The target was the ClpP-related head maturation protease of Finegoldia magna.

Target sequence: MADGKIEYKFLSEEKNGRKYLTLSGRVAKSSFWTGDDVISAKSITKELENTTVPITVYLNTQGGDVFEGIEIYNLFKNHQSDITVEITGLCASAGTFIALGADKVVMDTGTQFMIHQASTIAYGNKEDIQKSLNALESIDKSIISIYKAKTGKSDEELEDMLKKETWFDCEKALENGFIDEIKETVPKQKDGEEKNNQSNIDIQNLVDLITDELEKRNAGTEQKPVEEEKTNKISNFSKFMKGM

Starting minibinder: SKSIRELLNENPIIATSKEDLLLRYAEFVAEQIAKDPDNPELREIVDQLTEEEREVHREVAERHGVPIPEYLR

A model of the two together, with the target as the first chain:
Amino acid sequence: MADGKIEYKFLSEEKNGRKYLTLSGRVAKSSFWTGDDVISAKSITKELENTTVPITVYLNTQGGDVFEGIEIYNLFKNHQSDITVEITGLCASAGTFIALGADKVVMDTGTQFMIHQASTIAYGNKEDIQKSLNALESIDKSIISIYKAKTGKSDEELEDMLKKETWFDCEKALENGFIDEIKETVPKQKDGEEKNNQSNIDIQNLVDLITDELEKRNAGTEQKPVEEEKTNKISNFSKFMKGM
Amino acid sequence: SKSIRELLNENPIIATSKEDLLLRYAEFVAEQIAKDPDNPELREIVDQLTEEEREVHREVAERHGVPIPEYLR
């Protein structure tokens, strides 16, 4: 369909004392019309259930349902584990609420963070339209509260950014306080890179140093393997922004 | 049963992108067409849409197997 969505992914893996979630696609409540191929509060609740280890979430989303995004924000905020969100493509609209629920927000090089006002359908007479406007004003205040908690910016500055539909690259997002870190590209380590067992941390660091030094002496420089052509699916955001 | 106006007032569609709002509205409208394609509110709703918006509504209806009524063609 010509809806411009990012391909759905929902992957969960636990290894070396850390949980990894890959979340990609539209933020929505699961239903007959959306199906189960959406980022939903229901699926996130399931993944967080009984999880006590630190969590890394790889996030790539165009956003979607405001209230679903806010619910996931609060699920992350209230969860006992340390949660890191790493933005791997686009983090837009309601997707930014999900990211900001984390204890730490990271953007990979080349990714985008976009904030926008809430919108609604107004249908009916003058009173119905006024109710819709009142709801949007209240919802925008909630959205501003989420961004304010992270950035410390004034209400007025955030209102202006939302009205303008502001896009941030990783450096601008960091500068403005929306994220905590830009992920630098580093050569792939051969082992120990993501091991976080508390009892083994010092030992694994030593093993990593020895392994890395031996590899440099034996193999010289190594490149990250490139096994498959990546799909060149273009996000349809340009279609959504202007030509709809 | 409730009118489309009442349904929207009780269950507002709130999105942070124009594209997602249009998609969710098209899904809602397709559901209403499936229930009662002769509901006069549907003609009023479609009359307010731009042609670009109608195309999205047609695509959503087709994707879900909802017959396209005359006023949406």

The site on the target consisted mostly of loops, including Gln62 to Asp65, His116 to Gly124 and a stretch bearing Arg26, Phe32 and Trp33. Target helices added Val66, Phe67, Asp128 and Ile139. The 73-residue binder met this surface with four helices and the loop after its first helix. All structures and outcomes here were computed, and none came from an assay. Each variant altered the best design so far, and substitutions always refer to the binder.

## Variant 1: Glu52Met

When Glu52Met was applied to helix 4, predicted binding went down. Glu52 had no stable contact with the target, and the methionine variant could not be placed reliably, so contacts did not explain the loss.

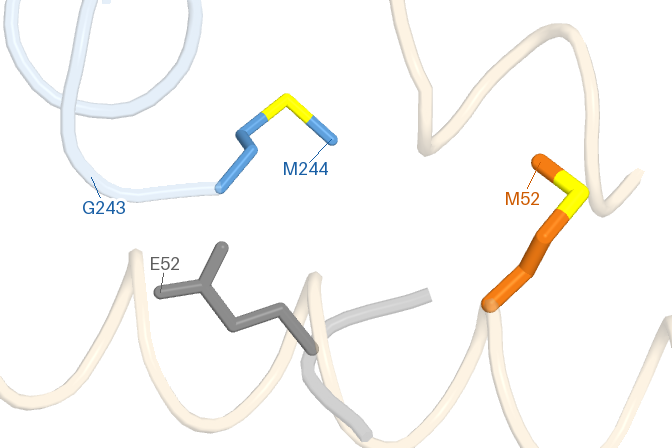
Glu52Met overlaid on the earlier pose, with the old side chain gray, the new one orange and target Gly243 and Met244 blue. Here and below, any dashes link polar atoms that lie close in one sampled model; the description keeps to bonds found in a majority of the models.

## Variant 2: Ile14Thr

Ile14Thr, in the loop after helix 1, disfavored binding in the model. Isoleucine had rested against target Val66, Phe67 and Ile139 and shared a backbone hydrogen bond with that valine. With threonine the pose became uncertain, perhaps because a smaller, more polar side chain anchored poorly in this hydrophobic patch.

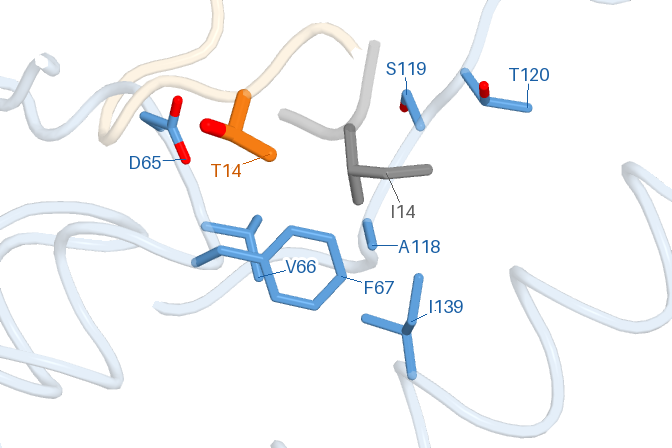
Ile14Thr overlaid on the earlier pose, beside target Val66, Phe67 and Ile139.

## Variant 3: Ala15Ser

Following Ala15Ser in the same loop, the binder was predicted to bind more tightly. Serine kept alanine's backbone hydrogen bond with target Ser119 and added a bond to the backbone of target Gly64. Its small hydroxyl probably satisfied a polar group without crowding the loop. The substitution was carried forward.

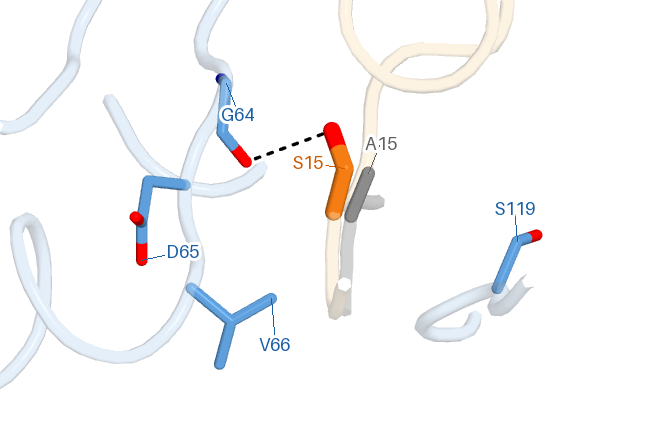
Ala15Ser with target Gly64 and Ser119.

## Variant 4: Leu8Phe

In the presence of Leu8Phe in helix 1, modelled binding appeared diminished. Leucine had touched target Tyr123, and phenylalanine also reached target Ile121. Binder Asn9 gained a hydrogen bond to the tyrosine's backbone, but binder Glu44 lost its bond to that residue. The larger ring may have disturbed its neighbors.

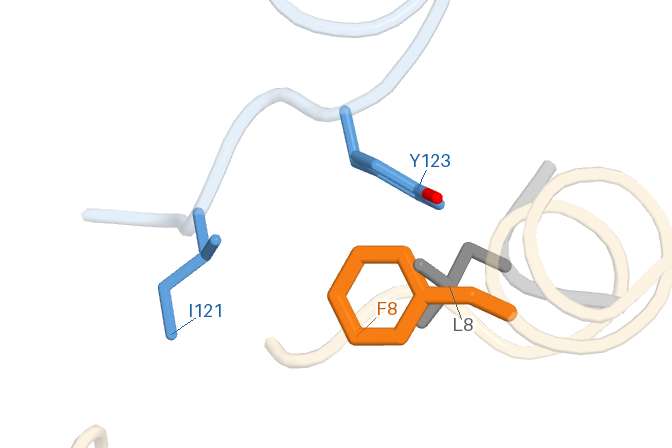
Leu8Phe with target Ile121 and Tyr123.

## Variant 5: Ile14Gln

When Ile14Gln was introduced into the loop, computed affinity fell. Glutamine touched target Thr120 and Ile139 but gave up target Val66 and Phe67, including the backbone hydrogen bond. As with threonine, a polar group seemed a poor match for the patch.

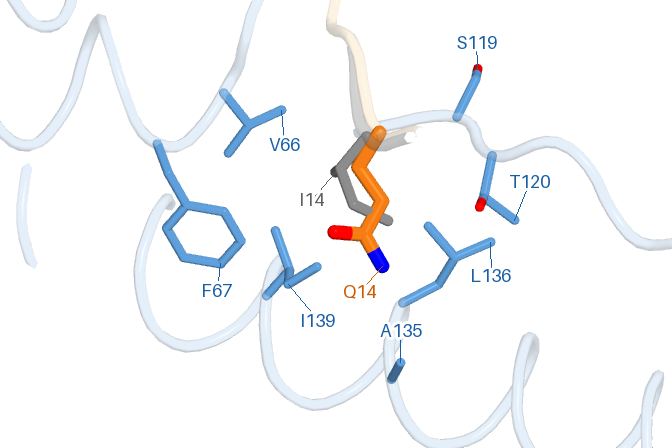
Ile14Gln with target Val66, Phe67, Thr120 and Ile139.

## Variant 6: His64Lys

His64Lys in helix 4 favored predicted binding and was retained. Both residues lay against target Phe32 and Trp33, but lysine hydrogen-bonded to the backbone of Phe32, where histidine had used that of Trp33. Binder Ala34 also gained contact with the tryptophan. Lysine's flexible chain plausibly followed the rings while its amine reached a carbonyl.

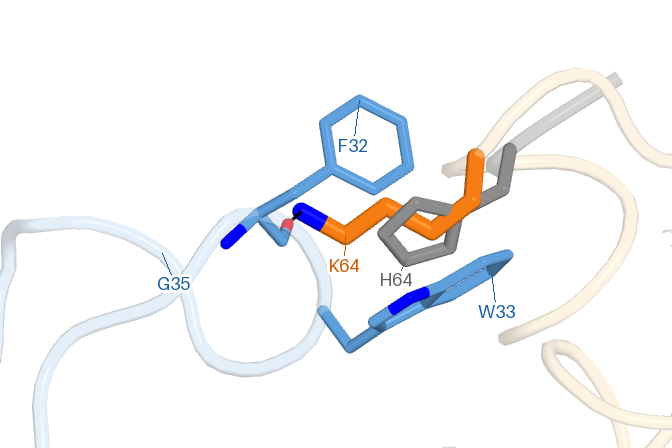
His64Lys with target Phe32 and Trp33.

## Variant 7: Glu27Thr

Following Glu27Thr in helix 2, the binder was expected to bind far less tightly. Glutamate had formed a salt bridge with target Arg26 and touched target Trp33 and Thr34. The short, neutral threonine kept only the tryptophan contact, making the lost charge pair the likely cause.

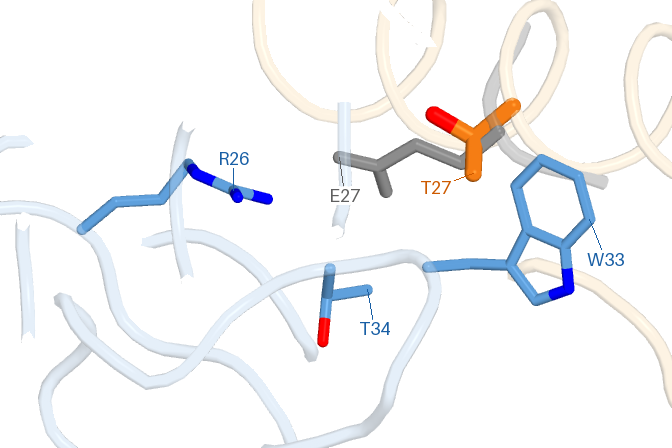
Glu27Thr with target Arg26, Trp33 and Thr34.

## Variant 8: Thr16Trp

With Thr16Trp in the loop, modelled binding appeared greatly diminished. Threonine had made hydrogen bonds, mostly through its backbone, to target Gly64, Ser93, Ala94 and His116. Tryptophan reached further, to target Phe97, Ile143 and Tyr147 among others, but kept only the His116 bond. The added hydrophobic contact apparently could not replace that polar network.

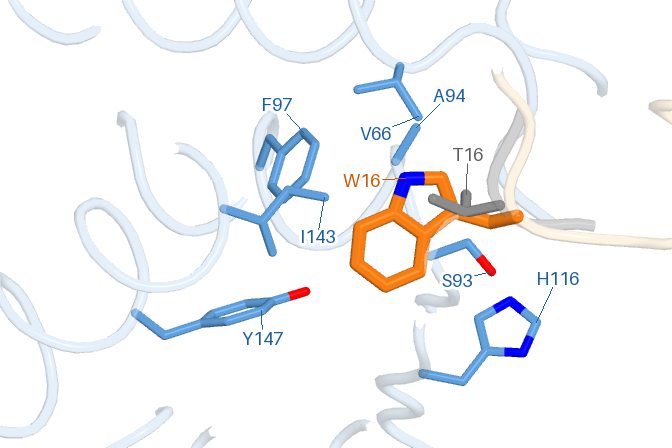
Thr16Trp with target Ser93, Phe97, His116 and Tyr147.

## Variant 9: Leu21Ala and Arg24Met

When Leu21Ala and Arg24Met were applied together in helix 2, predicted binding went up, and both were kept. Leucine had spanned target Ser119 to Ile121, whereas alanine touched only Ile121. Methionine stayed against target Asp65, giving up arginine's salt bridge there but removing a positive charge near target Arg26. Reduced repulsion or crowding may have helped, but neither substitution was tested alone.

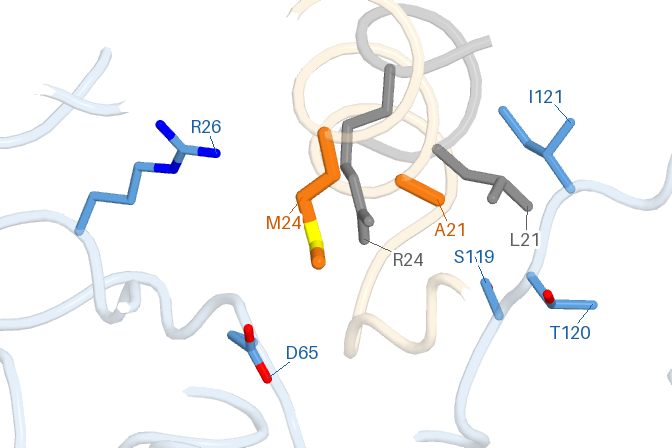
Leu21Ala and Arg24Met with target Arg26, Asp65 and Ile121.

## Variant 10: Ser15Ile

Ser15Ile in the loop strongly disfavored computed binding. Isoleucine preserved the backbone bond with target Ser119 and touched target Gly64, but had no hydroxyl to bond with it. Binder Asp20 also lost its salt bridge with target Arg26, suggesting that the branched side chain displaced nearby residues.

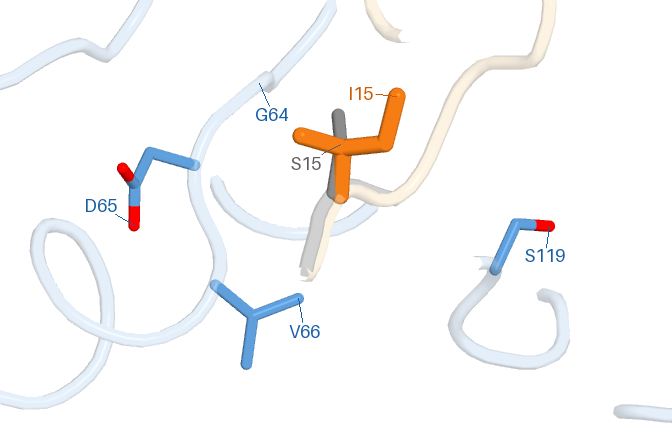
Ser15Ile with target Gly64 and Ser119.

## Variant 11: Tyr25His

Following Tyr25His in helix 2, the binder was predicted to hold the target more tightly, and this became the best design so far. Histidine kept tyrosine's contact with target Ile121 and also met target Tyr123, forming a hydrogen bond. The pose shifted: binder Pro12 reached target Phe67 and binder Arg5 bonded to the target's Tyr123 backbone, while binder Leu8 and Asn9 lost contacts. The smaller polar ring may have allowed a better overall seating.

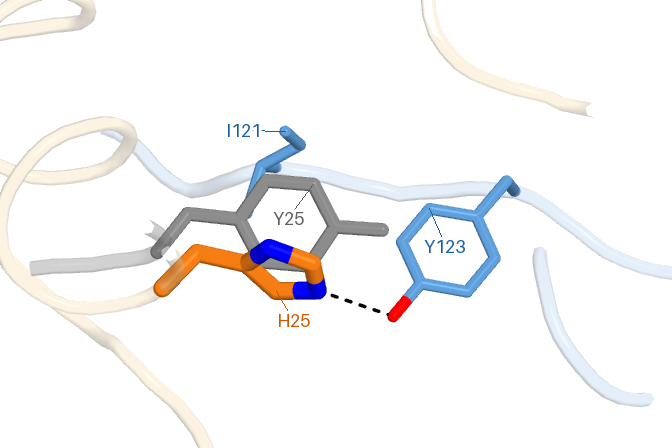
Tyr25His with target Ile121 and Tyr123.

## Variant 12: Ile14His

In the presence of Ile14His in the loop, predicted binding appeared much weaker. Histidine retained isoleucine's contacts with target Val66, Phe67 and Ile139, although binder Arg5 lost its salt bridge with target Asp128. Together with the threonine and glutamine results, this suggested that reaching the patch was insufficient unless the side chain was nonpolar.

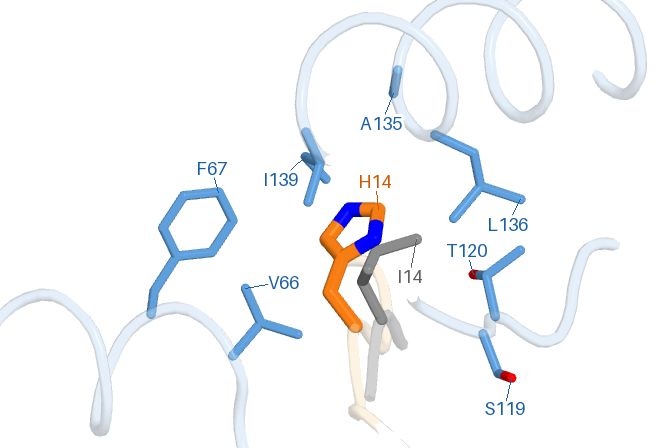
Ile14His beside target Val66, Phe67 and Ile139, with the old binder overlaid on the new pose.

## Variant 13: Ser15Tyr

When Ser15Tyr was made in the loop, computed affinity dropped sharply. Tyrosine lay against target Ser119 and Thr120 and kept the backbone pairing, but lost serine's bond to target Gly64. Like isoleucine, it was probably too bulky here, and its hydroxyl sat too far out to stand in for serine's.

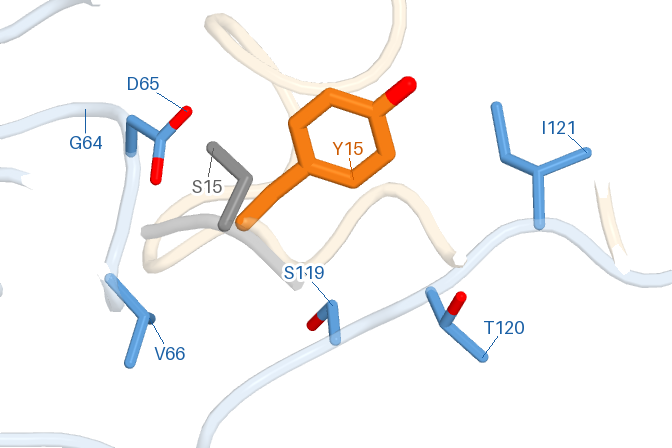
Ser15Tyr with target Gly64, Ser119 and Thr120.

## Variant 14: Gln48Leu

Gln48Leu in helix 3 disfavored modelled binding. Glutamine had touched target Tyr123 and hydrogen-bonded to the backbone of target Gly124. Leucine made no lasting contact, the pose shifted, and binder Arg5 left the tyrosine. The amide may have helped secure this edge of the interface.

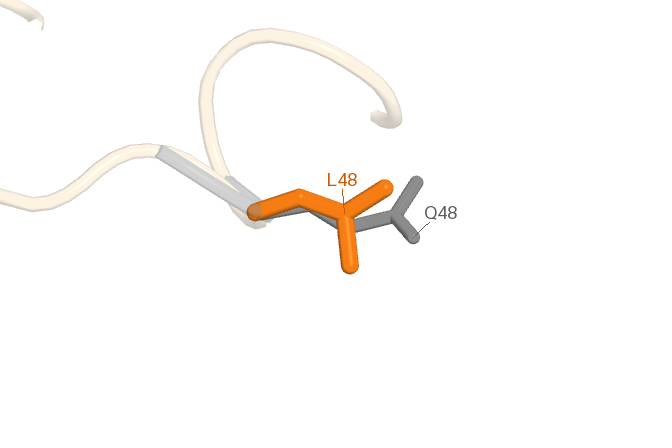
Gln48Leu with the old binder overlaid on the new pose and no target residue near enough to draw.

## Variant 15: Met24Trp

Following Met24Trp in helix 2, the binder was expected to bind much less tightly. Both side chains touched target Asp65, so local contacts explained little. Elsewhere, binder Arg5 lost its salt bridge with target Asp128, hinting that the rigid ring changed how the binder sat.

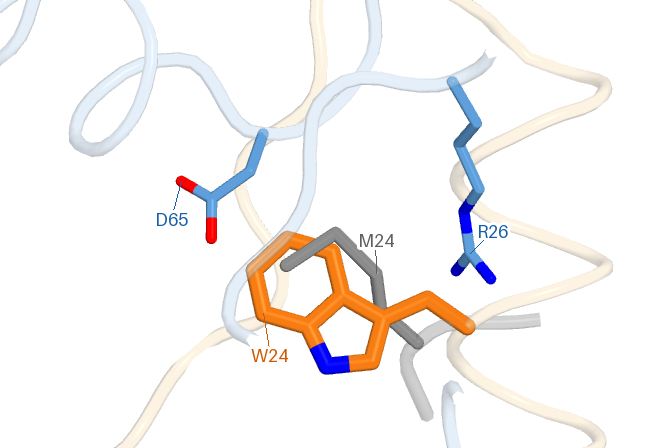
Met24Trp with target Arg26 and Asp65.

## Variant 16: Ala30Leu

With Ala30Leu in helix 2, predicted binding appeared essentially unaffected, and alanine stayed. Either residue touched target Trp33, but with leucine, binder Glu31 and Ala34 lost that ring while binder Leu49 and Val66 gained contacts elsewhere. The gains and losses may have cancelled.

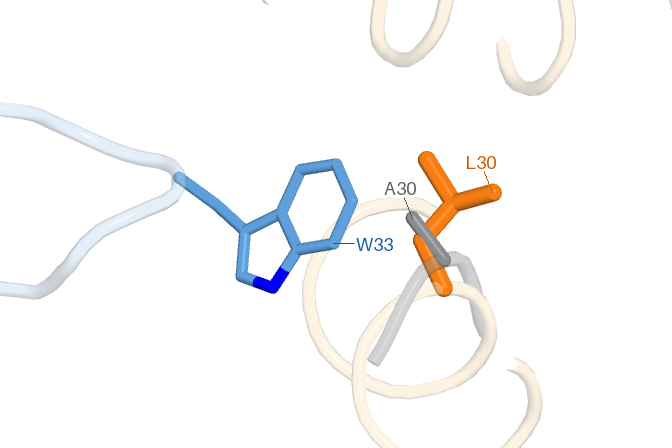
Ala30Leu with target Trp33.

## Variant 17: Glu53Arg

When Glu53Arg was applied to helix 4, predicted binding fell steeply. Glutamate had only grazed target Ile121, and the arginine variant gave no dependable pose. Charge reversal may have unsettled the binder itself, but the contacts offered no explanation.

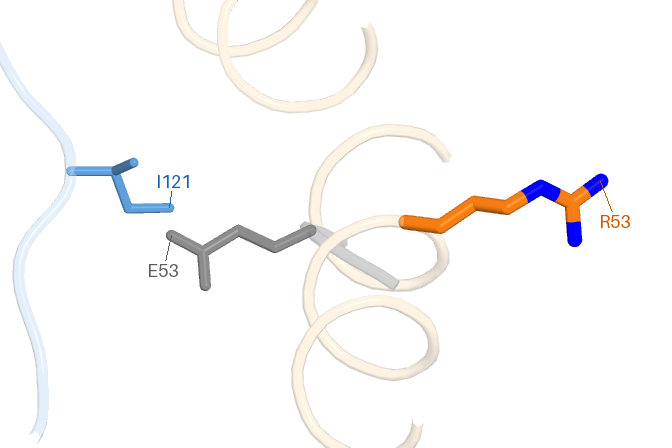
Glu53Arg overlaid on the earlier pose, near target Ile121.

## The resulting design

The best design overall came from variant 11 and carried Ala15Ser, Leu21Ala, Arg24Met, Tyr25His and His64Lys. Its predicted binding was far better than the starting design's, and its interface was modelled with confidence.

Final sequence: SKSIRELLNENPIISTSKEDALLMHAEFVAEQIAKDPDNPELREIVDQLTEEEREVHREVAERKGVPIPEYLR

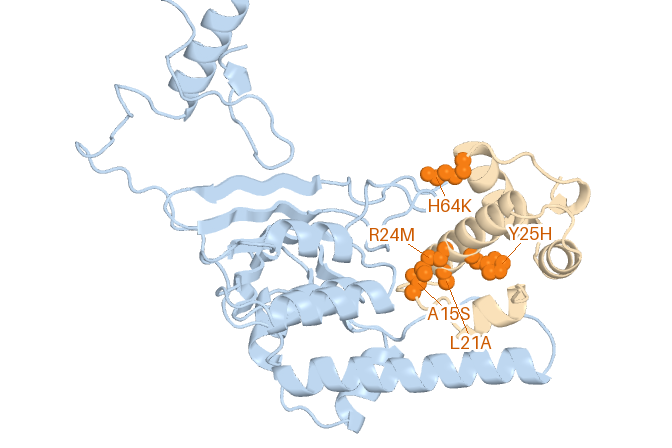
The whole final complex, with the target pale blue, the binder pale orange and side chains that differ from the start as orange spheres.

The predictions favored a binder loop hydrogen-bonded to the target backbone around Gly64 and Ser119. Within that loop, they preferred hydrophobic isoleucine at 14 against target Val66, Phe67 and Ile139, a small hydroxyl at 15 for target Gly64, and compact threonine at 16. Polar residues at 14 and bulky ones at 15 or 16 were disfavored, even when contacts survived or grew.

Beyond the loop, the predictions favored an acid at binder position 27 facing target Arg26, and lysine at 64 along target Phe32 and Trp33. They also preferred the binder's hydrogen-bonding His25 and Gln48 around target Tyr123 and Gly124, and small Ala21 paired with flexible, neutral Met24. They argued against enlarging binder positions 8 and 24 to aromatic rings, and against assuming that binder Glu52 and Glu53 were free to change because they made little contact.